Student: How does a binder grip a surface where nonpolar side chains lie among charged ones? This site on a Bacillus NUDIX hydrolase mixes leucines, a methionine and a tyrosine with arginines and glutamates, across helix, strand and loop.

The target sequence is: MAMLYKKKVYAYITREKEGVMQLLVFTHRDVPKERIQIPGGIVRPEESLEAAILRKVMEETGLRHLYIERFIDDYIIYVKERQEYEKHHFFHMSLLTKVRDTWEHIVTKENQSATFCYEWVDIERGPALTGKQGEFIYRLLEGMYVK

The starting minibinder, 94 residues long, is: MSKTKKRKQEGMFTLSDDDDKFLVELTRIEDDDGIRFVIVTITKPDGNRYTFYMIDDDNLEEIIELVKLLAWKRLGIDPKDVKLDLKKYEYFID

This is the structural model for those sequences.
């Protein structure tokens, strides 16, 4: 029996600045005391995972000059509120050009908008992301310190 | 009209670094909503191929510059000495 699930993609977007590997994270300006998050979202029907993450990153960050380094890993969770399974796919992405240290990006969907406030955090400091978004951050460090 | 119909454009060019020639193949894909991305395949002189996914740009010269940066970052190909072979760049049609 095939398991039916909603597909989501998430991006670990990294840069190196002065020898430090940093991860791009955001919070919503209108949501107080929110834990930091990474860009991502729902994969459309018939959309490839790569197309989806490139689309979501552009929509949610405004960044354009980056590329997918690799697929990292995925996991499946059960969402009680919707009584459905979700499969979350994680990609590592790197910048091709320099990007500001912070910025705000307005994401508008239908008649709703949200302001995403971006900043960079040191990956080696073990940033605590919302939910399970940090599940595979350790895999980025493996690429840096492969035996 | 169908929302699953995608426009696909292919093109290629060569990057030269001294005597080494690197074939770059670009596949531009445009979704129903006008969202565009590029699949970049770089073939080294030894025959090894490397494929990357990046966001497209309307300006072809910008895409070429981004590919040079990608080649430098991922393959160590010096973008300052790379030359474009324009004779093979004929397939990008809007």
């Amino acid at each position: 029996m095939a398991m039916l699930y909603k597909k989501k993609v998430y991006a670990y977007i990294t840069r190196e600045k002065e020898g430090v590997m940093q991860l791009l994270v955001f919070t919503h300006r209108d949501v107080p005391k929110e834990r930091i998050q990474i860009p991502g979202g729902i994969v459309r029907p018939e959309e490839s995972l790569e197309a989806a993450i490139l689309r979501k990153v552009m929509e949610e960050t405004g960044l354009r000059h980056l590329y997918i380094e690799r697929f990292i890993d995925d996991y499946i969770i059960y969402v009680k509120e919707r009584q459905e399974y979700e499969k979350h796919h994680f990609f590592h992405m790197s910048l091709l050009t320099k990007v500001r240290d912070t910025w705000e990006h307005i994401v508008t969907k239908e008649n709703q908008s949200a302001t995403f406030c971006y900043e960079w955090v040191d990956i080696e400091r073990g940033p605590a992301l919302t939910g399970k978004q940090g599940e595979f951050i350790y895999r980025l460090l493996e690429g840096m310190y492969v035996k | 009209m169908s929302k699953t119909k995608k426009r696909k454009q292919e093109g290629m060019f060569t990057l030269s670094d001294d005597d080494d020639k690197f074939l770059v193949e670009l596949t531009r894909i445009e979704d129903d909503d006008g969202i565009r991305f590029v699949i970049v395949t770089i073939t080294k002189p030894d025959g090894n191929r490397y494929t990357f996914y990046m966001i497209d740009d309307d300006n072809l010269e910008e895409i070429i510059e981004l590919v040079k940066l990608l080649a430098w970052k991922r393959l160590g190909i010096d973008p300052k000495d790379v030359k474009l072979d324009l004779k093979k760049y004929e397939y990008f049609i809007d």

Tutor: It has to cover the greasy parts while accommodating the charges. At the start, binder I35, F37 and I55 lie against the target's helical surface, and binder Y53 pairs its backbone with target I68. The binder's fourth strand and its helix gather around target Y67, with the helix also reaching target L96. All structures and outcomes here are computed predictions about the interface, not measurements.

Student: What does the first step do, with M54I in the binder's fourth strand and R74Q in its helix?

Tutor: The modelled interaction gets much weaker. Binder M54 rests on target Y67, whereas isoleucine only grazes that area. Binder Q74 trades arginine's salt bridge with target E69 for hydrogen bonds to Y67 and E69. Poorer packing by the shorter, branched isoleucine may be the cost, but the edits aren't separated.

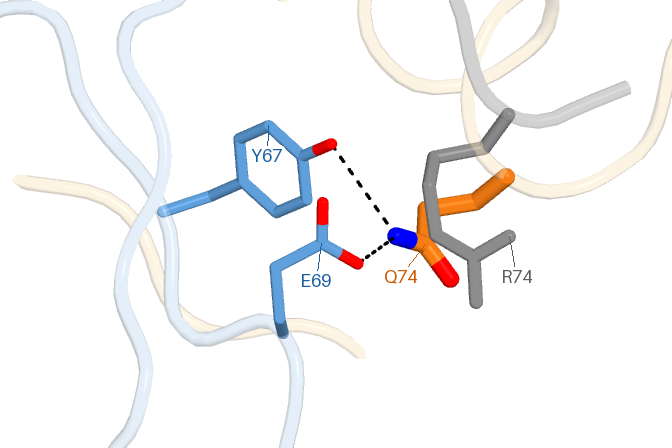
Binder R74Q is shown near target Y67 and E69, with the old side chain gray, the new one orange and target residues blue. These views use one predicted model apiece and draw its polar contacts as dashes; the text follows the consensus of the predictions, so the two can differ.

Student: What about F37W in the third strand with L66G in the helix?

Tutor: That pair is predicted to impair binding severely. Originally, binder F37 covers target A51 and L54, and binder L66 meets target H65 and L96. The variant has no reliable placement, so its contacts are unknown. Tryptophan might be too bulky, while glycine removes a side chain and tends to loosen helices.

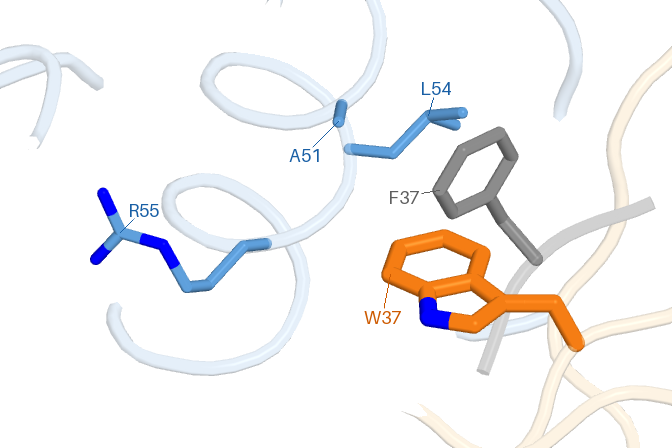
Binder F37W is shown with target A51, L54 and R55.

Student: And M54L with the helix edit K73E?

Tutor: This is predicted to bind far worse. Binder M54 and K73 both lean on target Y67, and the edited complex is too uncertain to say what replaces those contacts. Disturbing that ring's surroundings is a plausible cause, through either edit.

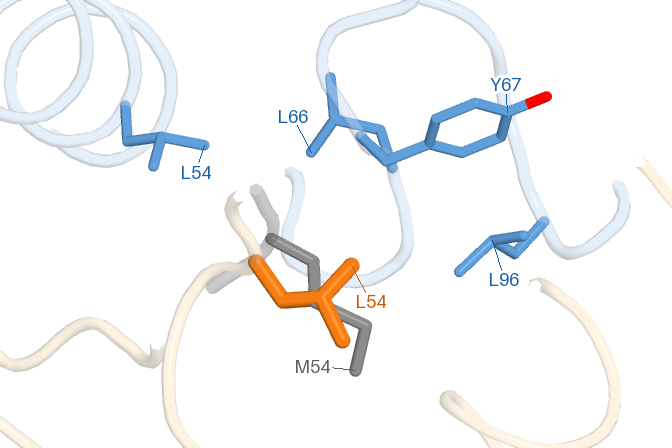
Binder M54L is shown with target L54, L66, Y67 and L96.

Student: How does D33Y, in a binder loop, fare?

Tutor: It is predicted to improve binding and becomes the current lead. Aspartate's salt bridge with target R44 gives way to a tyrosine that lies against target R44 and E47 and hydrogen-bonds to the backbone of P45. A ring with a polar tip may suit this charged patch by covering the side chains' carbon stems. Elsewhere, binder D57 gains a hydrogen bond to target H65, while binder I35 leaves target M58.

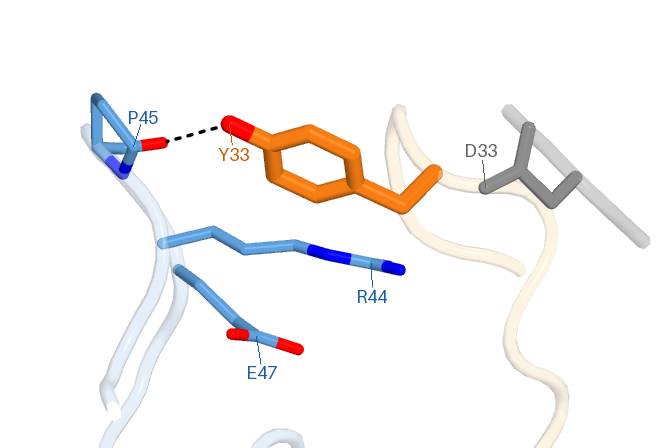
Binder D33Y is shown with target R44, P45 and E47, the old binder overlaid on the new pose.

Student: With Y33 in place, what follows from F37L and L66A?

Tutor: They are predicted to destabilize the complex greatly. Binder L37 keeps target A51 but no longer reaches L54, and binder A66 loses target H65 and only brushes L96. Both side chains shrink, probably leaving two patches poorly covered.

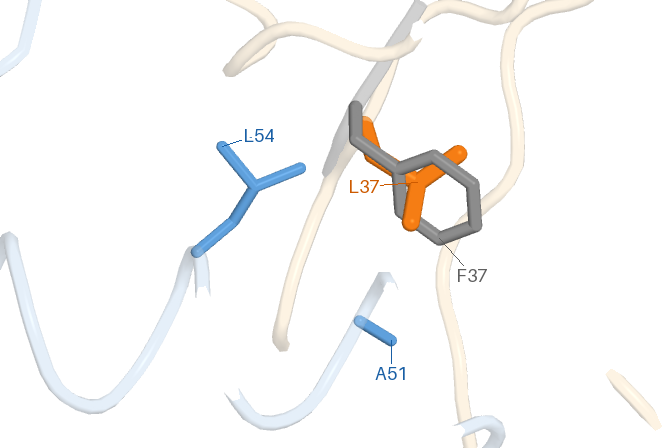
Binder F37L is shown with target A51 and L54.

Student: And F37Y alone?

Tutor: Predicted binding is about the same, so F37 stays. Tyrosine covers target A51 and L54 as phenylalanine does, suggesting that the ring does the work and the hydroxyl adds little.

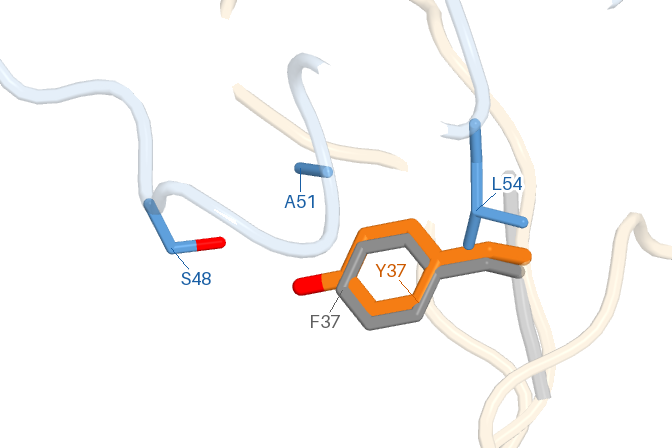
Binder F37Y is shown with target S48, A51 and L54.

Student: What of F52Y in the fourth strand with L70K in the helix?

Tutor: The modelled interaction gets weaker. Either ring at binder position 52 meets target Y67. Binder K70 keeps that same neighbor, adding a hydrogen bond to it and a salt bridge to target E69, but gives up leucine's contact with target L96. Binder R74 loses its own bridge to E69, and contacts around target H65 rearrange. Lysine may merely displace an existing charge pair while sacrificing nonpolar cover.

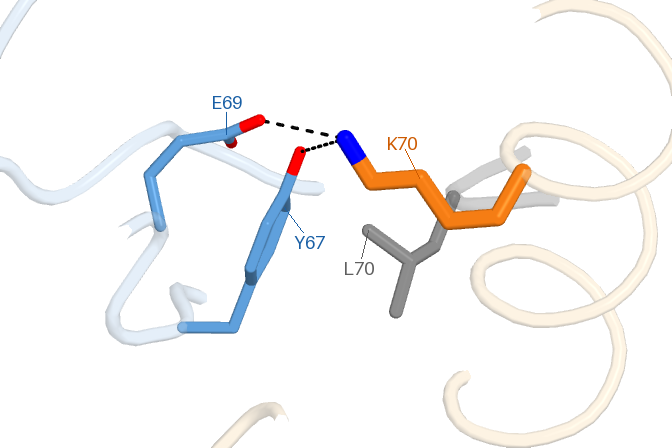
Binder L70K is shown with target Y67 and E69, the old binder overlaid on the new pose.

Student: Suppose the edits are F52M and, in the helix, L69I?

Tutor: That design is predicted to bind worse. Binder I69 settles against target L96, which leucine only skims in the current lead. However, binder M52 makes just glancing contact with target Y67 and I68. Losing the ring against Y67 is the likelier cause, though it isn't isolated.

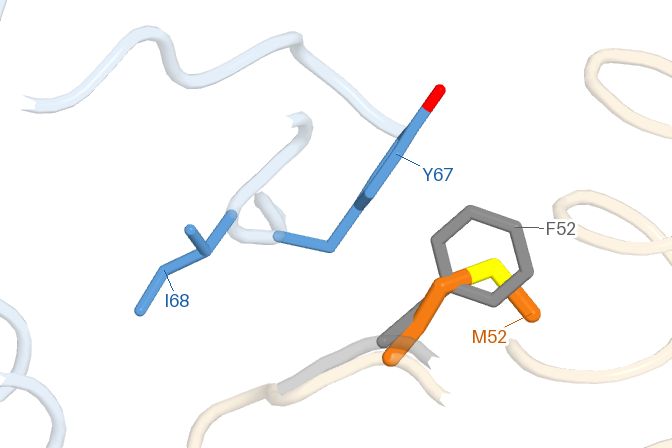
Binder F52M is shown with target Y67 and I68.

Student: What happens with Y33R and L70I?

Tutor: They are predicted to impair binding sharply. Binder R33 still touches target R44 but brings like charges together, and tyrosine's contacts with target P45 and E47 vanish. Binder I70 retains target Y67 and L96, so suspicion falls on the loop edit, despite a new salt bridge from binder D31 to target R44.

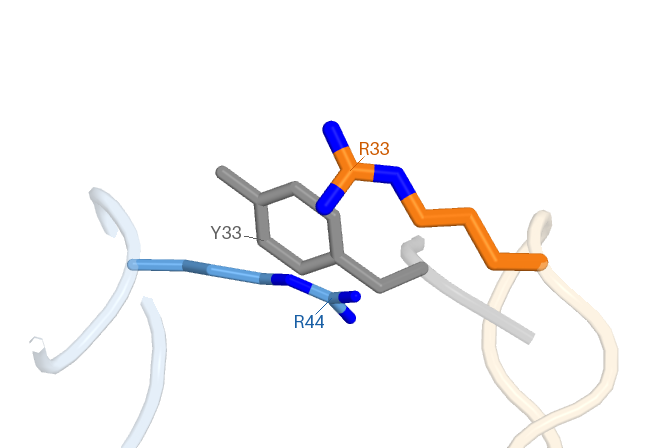
Binder Y33R is shown with target R44, the old binder overlaid on the new pose.

Student: And L70V by itself?

Tutor: The modelled interaction is essentially unchanged, and L70 stays. Valine still reaches target Y67 and L96, so a smaller nonpolar group seems sufficient. Binder D57 and L66 lose their contacts with target H65 at no evident cost.

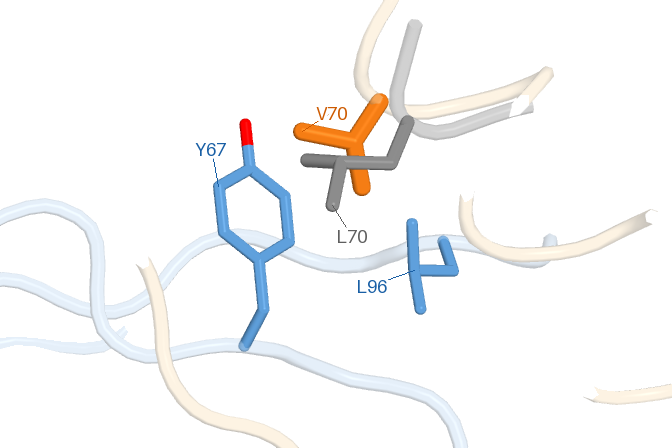
Binder L70V is shown with target Y67 and L96.

Student: How about I35F in the third strand together with F52Y?

Tutor: This step is predicted to stabilize the complex, and both edits enter the current lead. Where binder I35 meets only target R55, phenylalanine spreads across A51, L54, R55 and M58. Binder Y52 stays on target Y67, and binder R74 adds packing against target E69. Broader cover of the target helix is an appealing explanation, although Y52 may contribute.

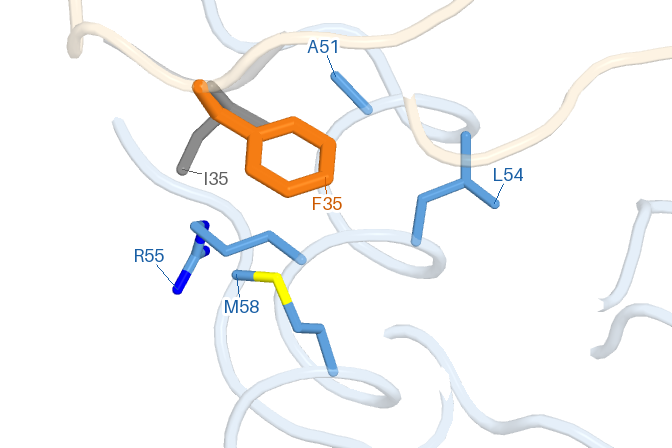
Binder I35F is shown with target A51, L54, R55 and M58.

Student: What does I55L do in the fourth strand?

Tutor: Predicted binding holds level, so I55 remains. Both isomers contact target L54, M58 and R64, suggesting some freedom in shape here, though binder F35 loses touch with target M58.

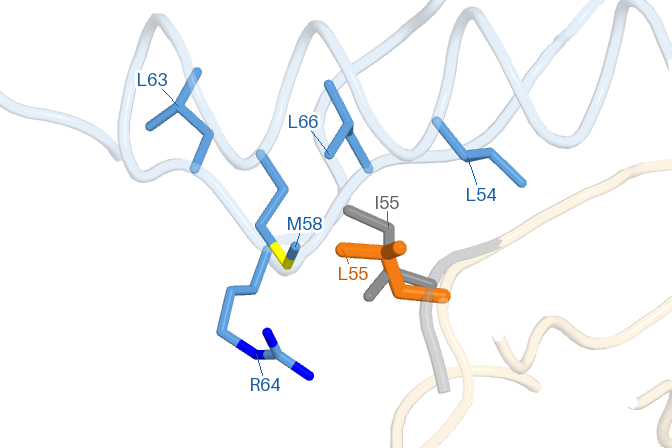
Binder I55L is shown with target L54, M58, L63, R64 and L66.

Student: And K3D, in a loop near the binder's N terminus, with R74Q?

Tutor: The modelled interaction gets stronger, and both are carried forward. Binder position 3 has no consistent target contact before or after. Binder Q74 gives up arginine's salt bridge to target E69 and its packing on Y67, but hydrogen-bonds to both and still rests against E69. A neutral amide may suit that pair, though K3D could act indirectly. Since R74Q also appears in the first step, M54I looks the likelier liability there, allowing for the different background.

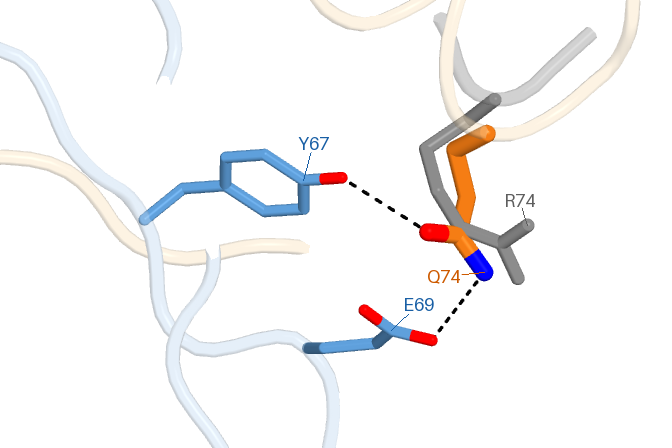
Binder R74Q is shown with target Y67 and E69.

Student: What comes of L66Q and L69I, both in the helix?

Tutor: They make no real difference to predicted binding and aren't kept. Both binder positions still touch target L96, although Q66 lacks leucine's contact with target H65 and binder L70 slips off L96. Glutamine's carbon stem may supply packing that glycine and alanine cannot.

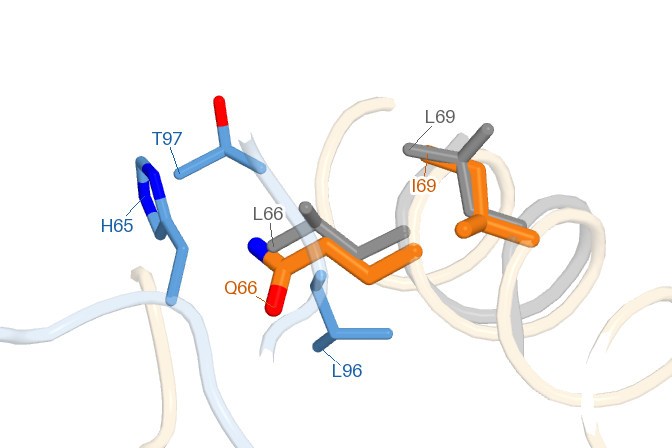
Binder L66Q and L69I are shown with target H65, L96 and T97.

Student: And D56A, in the loop after the fourth strand?

Tutor: It is predicted to destabilize the complex. The backbone hydrogen bond to target R64 survives, so the local contact doesn't explain the result. Binder L70 loses its packing on target L96, as does binder Q74 on target E69, hinting that aspartate helps position the binder.

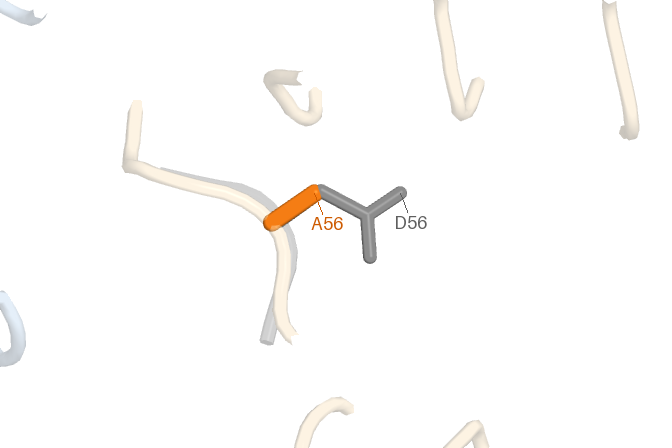
Binder D56A is shown, with no target residue near enough to draw.

Student: What if F37Y and L70V are combined?

Tutor: The complex is predicted to be about as stable, and the current lead stands. Binder Y37 preserves the contacts with target A51 and L54, and binder V70 those with target Y67 and L96, as each does separately.

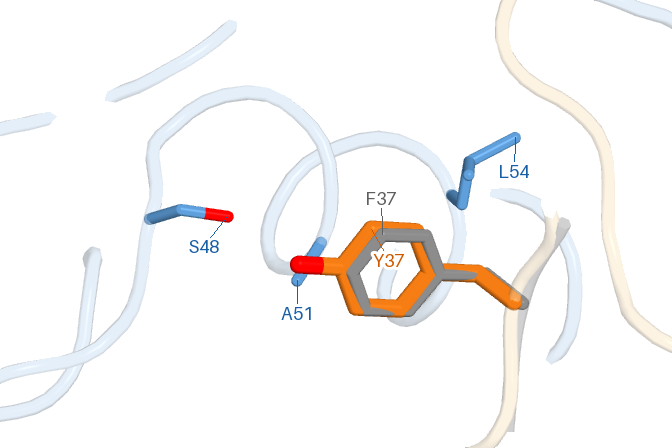
Binder F37Y is shown beside target S48, A51 and L54.

Student: And F37Y alone on this lead?

Tutor: Again, predicted binding hardly changes, and F37 is retained. Either ring sits on target A51 and L54, so the hydroxyl seems dispensable with binder F35 nearby too.

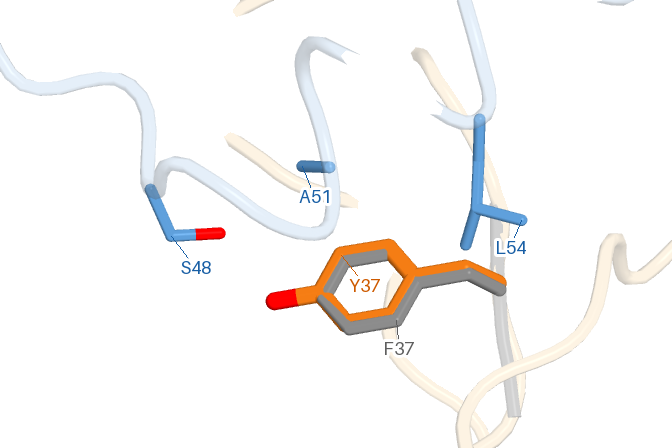
Binder F37Y is shown near target S48, A51 and L54.

Student: Which design comes out best overall?

Tutor: The one carrying K3D, D33Y, I35F, F52Y and R74Q. It is predicted to bind far better than the start, with a confidently modelled interface.

Its sequence is: MSDTKKRKQEGMFTLSDDDDKFLVELTRIEDDYGFRFVIVTITKPDGNRYTYYMIDDDNLEEIIELVKLLAWKQLGIDPKDVKLDLKKYEYFID

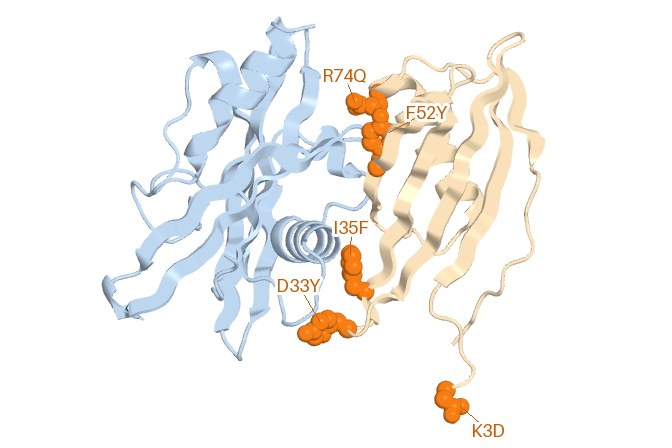
The final complex is shown with the target pale blue, the binder pale orange and side chains that differ from the start as orange spheres.

Student: So what does this target want from a binder?

Tutor: The predictions favor broad aromatic and nonpolar cover, edged with hydrogen bonds. Binder position 33 suits tyrosine, against target R44, P45 and E47. Over the target helix, they favor phenylalanine at binder 35, phenylalanine or tyrosine at 37, and isoleucine or leucine at 55. Binder Y53 supplies backbone pairing, though no edit tests it, and aspartate is preferred to alanine at 56.

Around target Y67 and E69, the favored binder has a ring at 52, methionine at 54, lysine at 73 and glutamine at 74. These preferences, like that at 35, come from paired edits. Target L96 is covered by binder 66, 69 and 70, where leucines serve and glutamine, isoleucine and valine, respectively, are tolerated.

With the same caution about pairs, the predictions argue against a positive charge at binder 33, leucine or tryptophan at 37, methionine at 52, branched replacements at 54, tiny residues at 66, lysine at 70 and glutamate at 73.